Student: What is the target, and where does the binder sit?

Tutor: It is small ubiquitin-related modifier, or SUMO, from flowering plants (Mesangiospermae). The site is an exposed strand and the helix beside it, where a 66-residue minibinder pairs its first strand with the target's. All structures and effects on binding here are computed, with nothing measured in an experiment.

Student: The target sequence is: MASTSRNKGKKLVTKGTPKRLETIVEEPHINLKVKGQHGNEQTFTIKRTTNLKRLMDAYCNRQSENVNAIVFLYDGRRLRGEETPESLKMEDGDEIDAMLHQTGGNLINYA

The starting binder is: MKFIDMILTKSEAGVYYIDVYFEDDKGREHFATLYAPNEKEFKEIVKFLRRVAREEARERRRRAAQ

The first candidate carries Y21->F. On the binder's second strand, Y21 lies against target R54 and hydrogen-bonds to its backbone. What happens?

Tutor: Predicted affinity rises sharply, and this becomes the working design. F21 still rests against R54 without the hydrogen bond, and the pose shifts, bringing binder D19 against target A58 and binder F31 against target D57 and A58. Removing the hydroxyl probably lets the sheet settle better on the target helix.

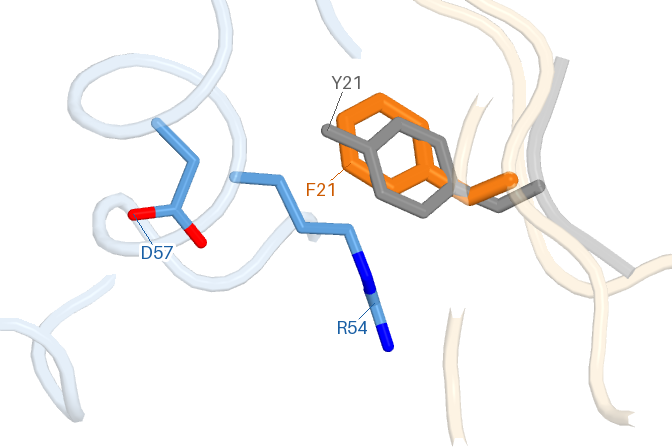
Y21->F, with the old side chain gray, the new one orange, and target R54 and D57 blue. The close-ups each come from a single predicted structure, whose polar contacts are dashed; only those that persist from model to model count as bonds in the text.

Student: What about D5->Y with I7->T? Binder D5 forms salt bridges with target K47 and R54 and a hydrogen bond with T50, while I7 nestles against target F44, I46 and R54.

Tutor: Predicted affinity falls steeply, and the binder cannot be placed reliably. Losing a complementary charge and making a hydrophobic contact more polar could each be responsible.

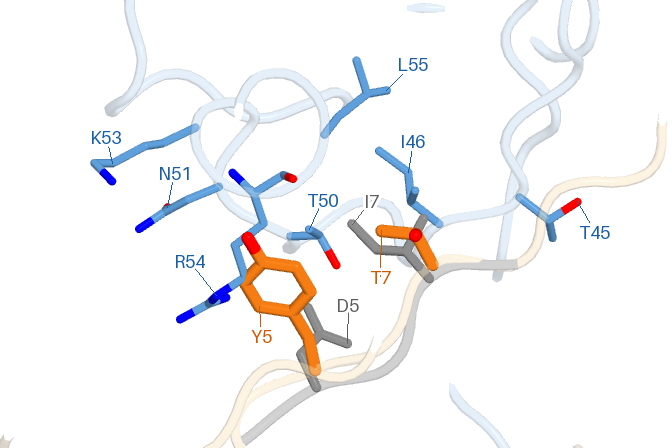
D5->Y and I7->T laid onto the earlier pose, near target I46, T50 and R54.

Student: And K10->R with D19->L? Binder K10 pairs backbones with target T43, while D19 touches target A58 and forms a salt bridge with R62.

Tutor: There is a large fall in predicted affinity. R10 only grazes target Q42 and T43, and L19 meets target A58 and N61. Binder T9 and T33 gain hydrogen bonds, but these apparently cannot make up for the lost salt bridge and backbone pairing.

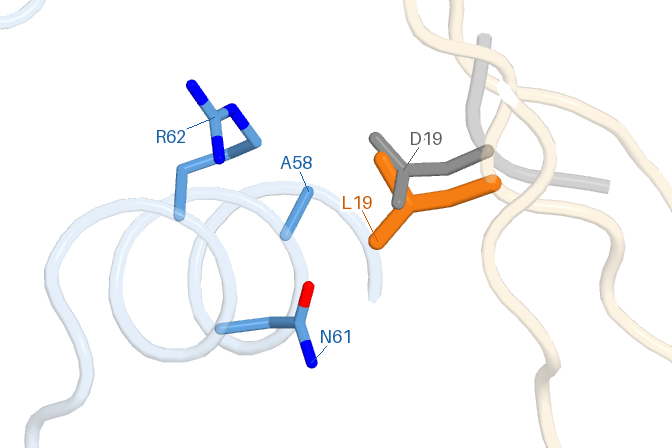
D19->L beside target A58, N61 and R62.

Student: Next come T9->I and S11->M, on the first strand. T9 contacts target Q42, F44 and R62, whereas S11 hardly reaches target E41 and Q42.

Tutor: Predicted affinity falls. M11 extends to Q42 and R62, but I9 keeps only F44, and binder D5, I7 and D19 each lose some packing. Those losses may outweigh the methionine's contacts, though this pair alone cannot separate the effects.

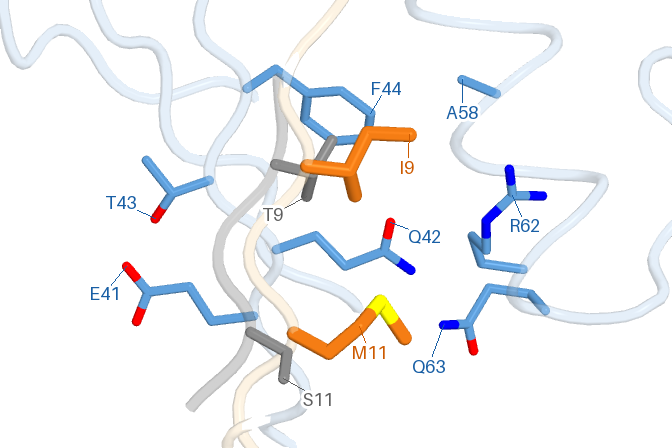
T9->I and S11->M near target Q42, F44 and R62.

Student: How do E12->Q and E41->I fare? Binder E12, in a loop, pairs backbones with target E41 despite their like charges. The binder's own E41, on its helix, has no lasting target contact.

Tutor: Predicted affinity holds about level, so neither is kept. Q12 preserves the pairing, touches target N40 and makes a further hydrogen bond to the backbone of target E41. The charge repulsion seems to cost little, perhaps because water screens it.

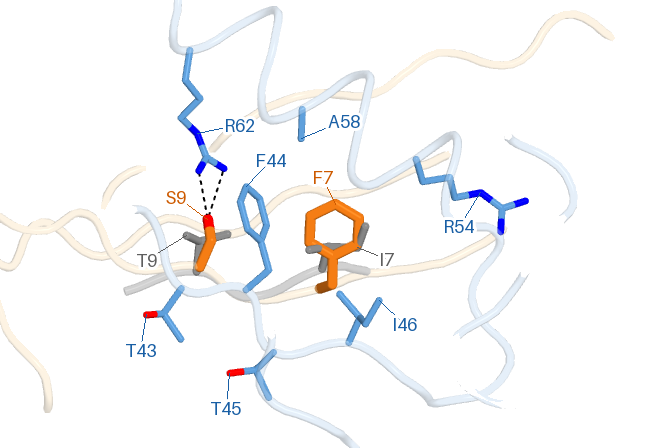
I7->F and T9->S, with the old binder laid onto the new pose, near target F44, I46, R54 and R62.

Student: That candidate actually follows another, I7->F with T9->S. I7 sits against target F44, I46 and R54, and T9 against target Q42, F44 and R62. What does that pair do?

Tutor: Predicted affinity falls a long way. F7 keeps those neighbors and adds target L55 and A58, while S9 touches F44 and hydrogen-bonds to R62. The contacts do not explain the loss, although the ring may crowd the groove between strand and helix.

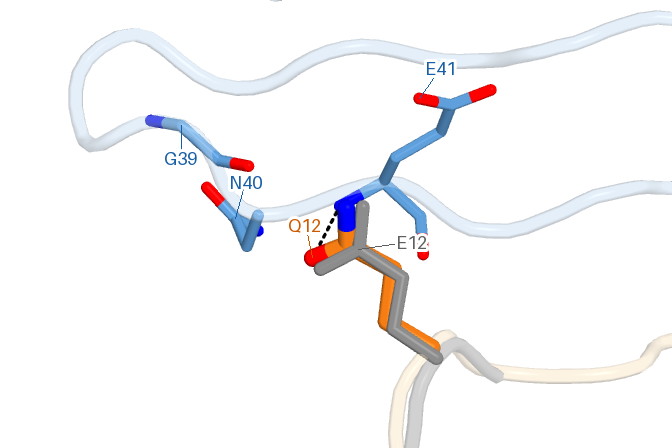
E12->Q beside target G39, N40 and E41.

Student: What about I4->L with S11->M? I4 only brushes target K47 and R54, as S11 does target E41 and Q42.

Tutor: Predicted affinity rises, and both substitutions join F21 in the working design. L4 remains peripheral, while M11 lies against target Q42 and R62, and binder T9 gives up its contact with Q42. Methionine's flexible chain suits the carbon stems of those polar residues, a plausible source of the gain, but L4 may contribute too.

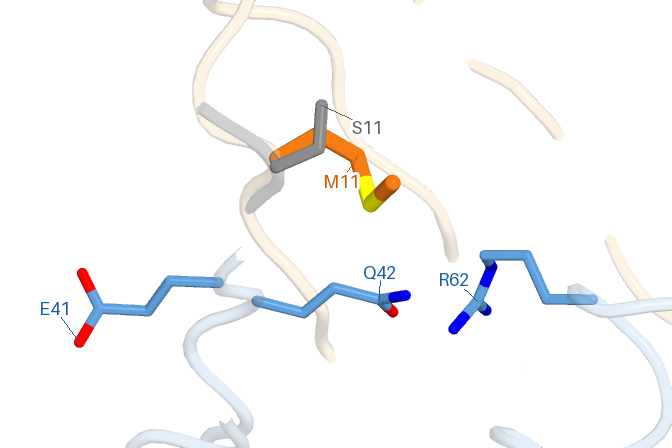
S11->M beside target E41, Q42 and R62.

Student: Now D19->L comes with R50->S. D19 has its contact with target A58 and salt bridge to R62, and R50, on the binder's helix, skims target H29.

Tutor: Predicted affinity falls heavily. L19 retains only A58, S50 grazes target E26, and binder K10 loses its backbone pairing with target T43. Both candidates with L19 fare badly, suggesting that R62 needs an acidic partner, although neither isolates the substitution.

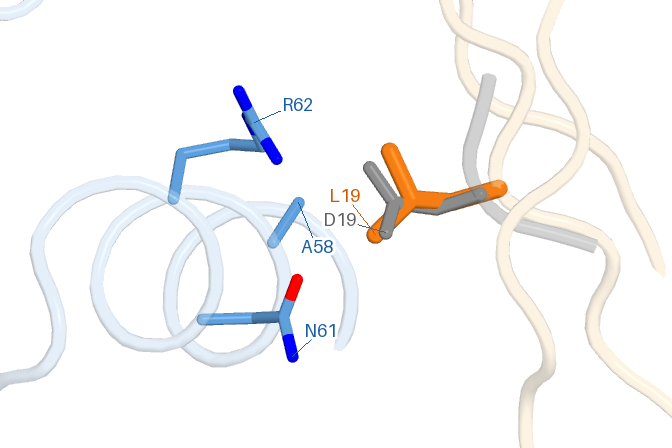
D19->L near target A58, N61 and R62.

Student: And T9->I alone? In the working design, T9 touches target F44 and R62.

Tutor: By itself it makes predicted affinity fall sharply. I9 keeps only F44, and packing again disappears between binder D5 and target R54, binder I7 and target F44, and binder D19 and target A58. A larger, nonpolar side chain here probably disturbs how the sheet is seated.

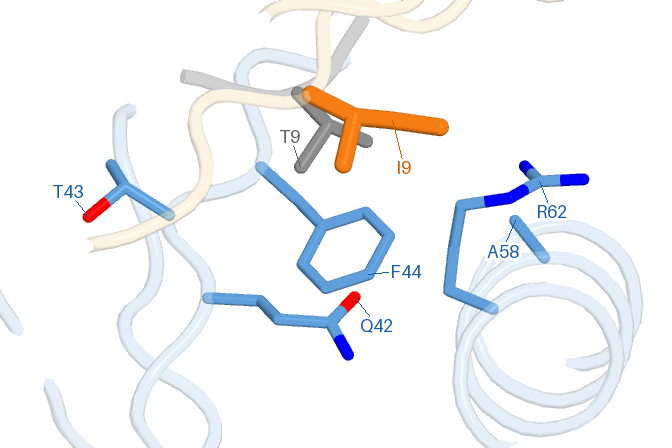
T9->I among target Q42, F44, A58 and R62.

Student: What does V52->I do? V52 is on the binder's helix, without a persistent target contact.

Tutor: Predicted affinity is essentially unchanged, and valine stays. I52 makes no stable contact either, so the extra carbon presumably has little to act on.

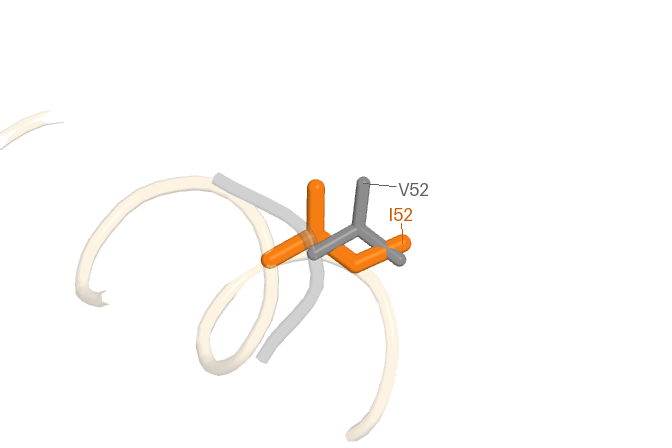
V52->I, with no target residue close enough to be drawn.

Student: Consider L4->F with E12->K. L4 lightly touches target K47 and R54, while E12 rests on target E41 and hydrogen-bonds to its backbone.

Tutor: The result is a steep fall in predicted affinity. F4 leans on R54, but K12 loses the hydrogen bond and scarcely reaches target G39 and E41, and binder M11 leaves target R62. An opposite charge thus yields no salt bridge here. Either substitution could cause the fall.

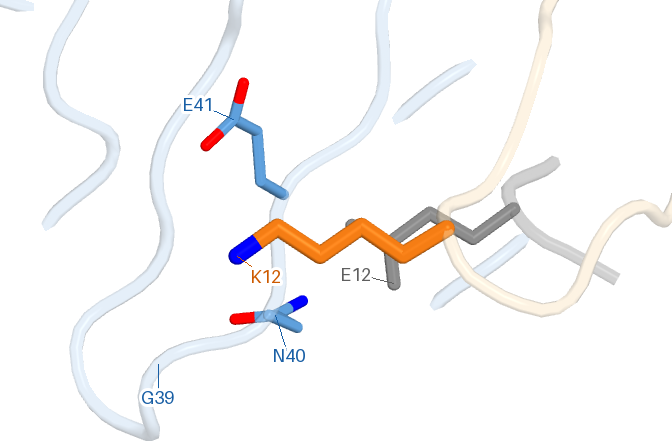
E12->K near target G39, N40 and E41.

Student: How about D5->L with L8->Y? D5 engages target K47, T50 and R54, and L8 pairs backbones with target T45.

Tutor: Predicted affinity falls greatly, with no dependable pose to inspect. As with tyrosine at position 5, leucine cannot form the salt bridges, which is a likely explanation, though Y8 may also interfere.

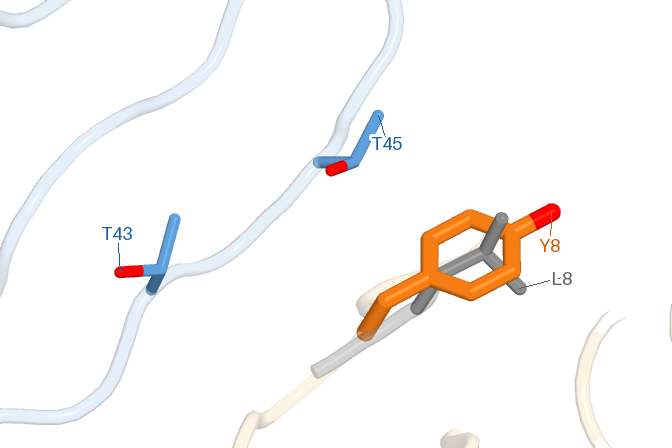
L8->Y laid onto the earlier pose, beside target T43 and T45.

Student: What if T9, next to target F44 and R62, takes the substitution T9->M?

Tutor: Predicted affinity falls far below that of the working design. M9 touches target Q42, F44 and R62, but binder M11 loses R62 and binder E12 loses its packing on target E41. As with isoleucine, a bigger nonpolar residue seems to fit at its neighbors' expense.

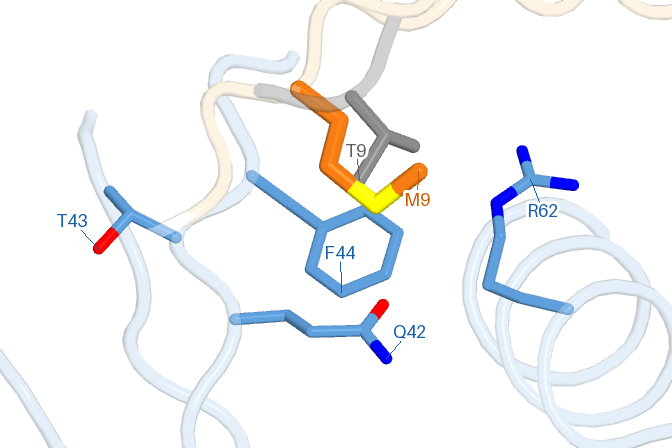
T9->M among target Q42, T43, F44 and R62.

Student: Next is I7->V with E12->K. I7 contacts target F44, I46 and R54, and E12 hydrogen-bonds to the backbone of target E41.

Tutor: Predicted affinity hardly moves, so the working design stands. V7 keeps the same partners, while K12 only brushes E41. Valine appears large enough for the groove. K12 may be tolerated, which would implicate F4 in the earlier fall, or V7 may offset its cost.

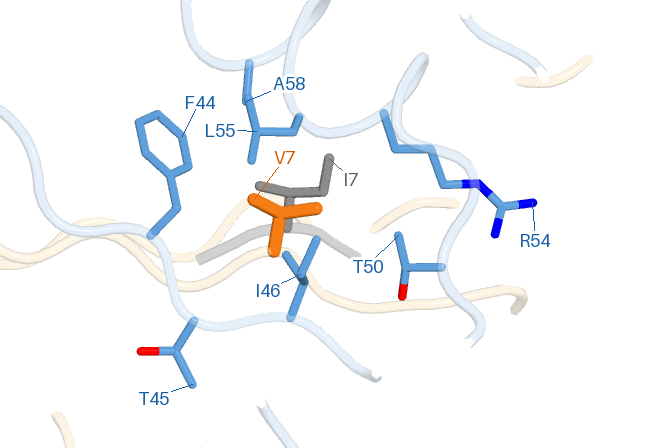
I7->V near target F44, I46 and R54.

Student: And F21->D, replacing the ring that lies against target R54?

Tutor: Predicted affinity falls drastically, and no trustworthy pose emerges. An acid might seem a natural partner for arginine, but this position appears to want a nonpolar surface against it, consistent with phenylalanine also outdoing tyrosine.

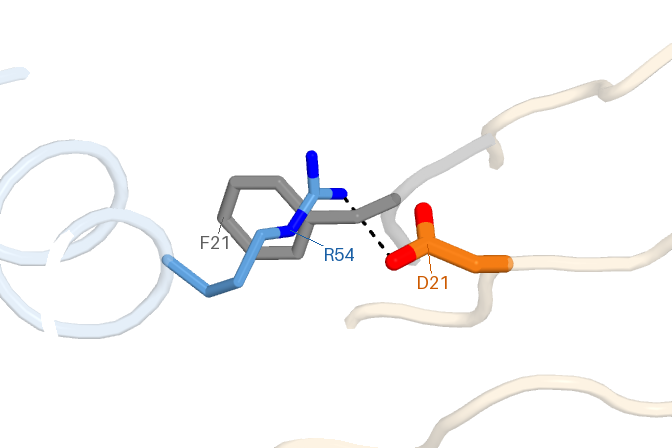
F21->D beside target R54.

Student: What about D5->H together with F21->D? Both old residues contact target R54, and D5 also engages target K47 and T50.

Tutor: Again predicted affinity falls sharply and the placement is uncertain. Since F21->D does that alone, this says little about histidine.

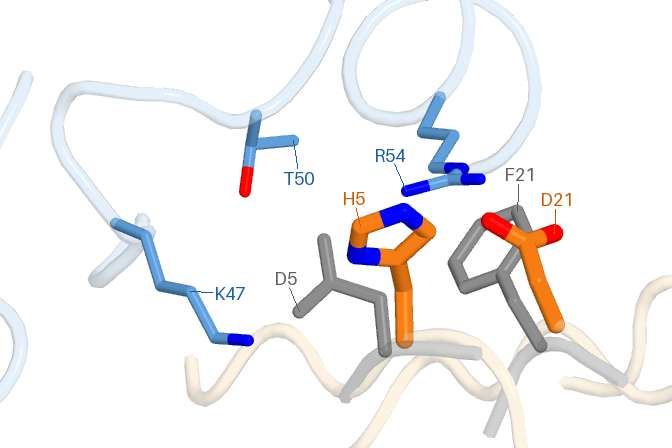
D5->H and F21->D laid onto the earlier pose, near target K47, T50 and R54.

Student: Then there is I7->V with H30->R. I7 sits against target F44, I46 and R54, while H30, on the binder's third strand, has no regular target contact.

Tutor: Predicted affinity rises, and both enter the working design. V7 keeps its partners, and R30 makes no lasting contact. Binder T9 trades packing on target R62 for a hydrogen bond, binder T33 gains one to target N61, and binder F31 leaves target A58. A subtle reseating may explain the gain, but neither substitution is tested alone.

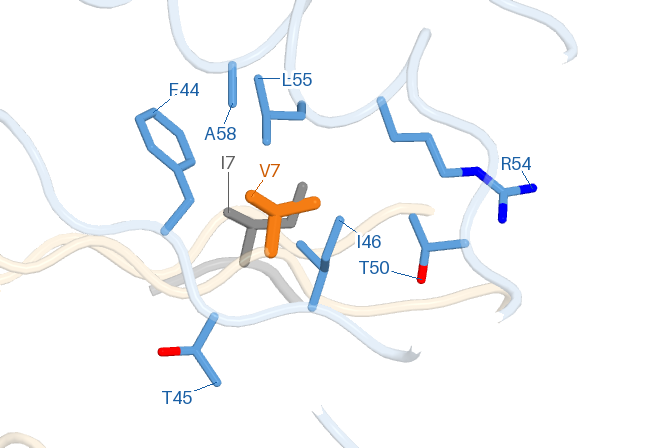
I7->V among target F44, I46, R54 and A58.

Student: How does T9->I with E12->Q fare? T9 now touches target F44 and hydrogen-bonds to R62, and E12 contacts target N40 and E41.

Tutor: Predicted affinity falls by a wide margin. Q12 keeps the loop's contacts, but I9 cannot hydrogen-bond to R62, and binder D19, F31 and T33 lose contacts with the target helix. Isoleucine is the likely cause, given its effect alone.

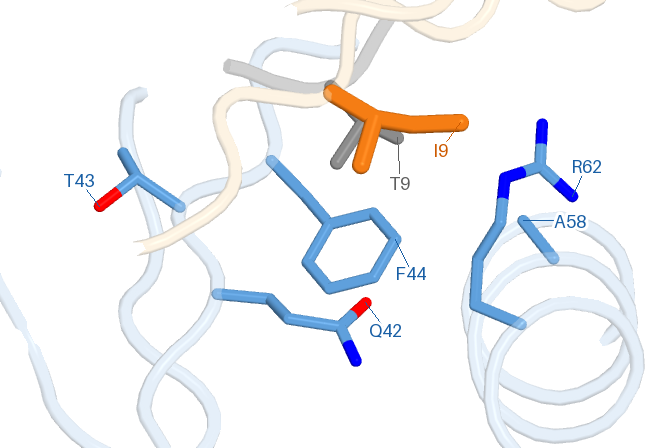
T9->I near target F44, A58 and R62.

Student: Which design is best overall?

Tutor: The one carrying I4->L, I7->V, S11->M, Y21->F and H30->R, with a confidently modelled interface and predicted affinity far above the start.

Its sequence is: MKFLDMVLTKMEAGVYYIDVFFEDDKGRERFATLYAPNEKEFKEIVKFLRRVAREEARERRRRAAQ

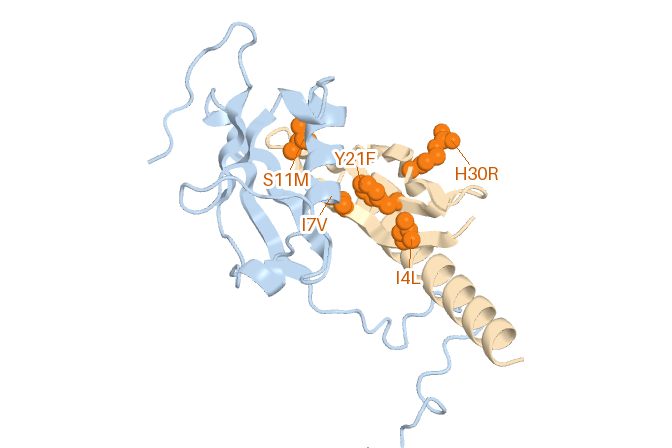
The final complex, with the target pale blue, the binder pale orange and side chains that differ from the start as orange spheres.

Student: So what does this target want from a binder?

Tutor: The predictions favor a strand that pairs with the target's, through the backbones of binder L8 and K10 opposite target T45 and T43. Along it, they favor valine or isoleucine at position 7 against target F44 and I46, a small polar threonine at 9 beside target F44 and R62, and probably methionine at 11 across target Q42 and R62.

They also favor acids facing the target's basic residues: binder D5 with target K47 and R54, binder E29 with R54, and binder D19 with target R62. Against the target helix, a phenylalanine at binder position 21 covers target R54 and D57, supported by binder F31 and T33 near target N61. Position 12 appears more forgiving.

They argue against larger nonpolar residues at 9 and a hydroxyl or acid at 21. Less directly, because the evidence comes from paired substitutions, they also argue against removing the acids at 5 and 19, or putting an aromatic or polar residue at 7.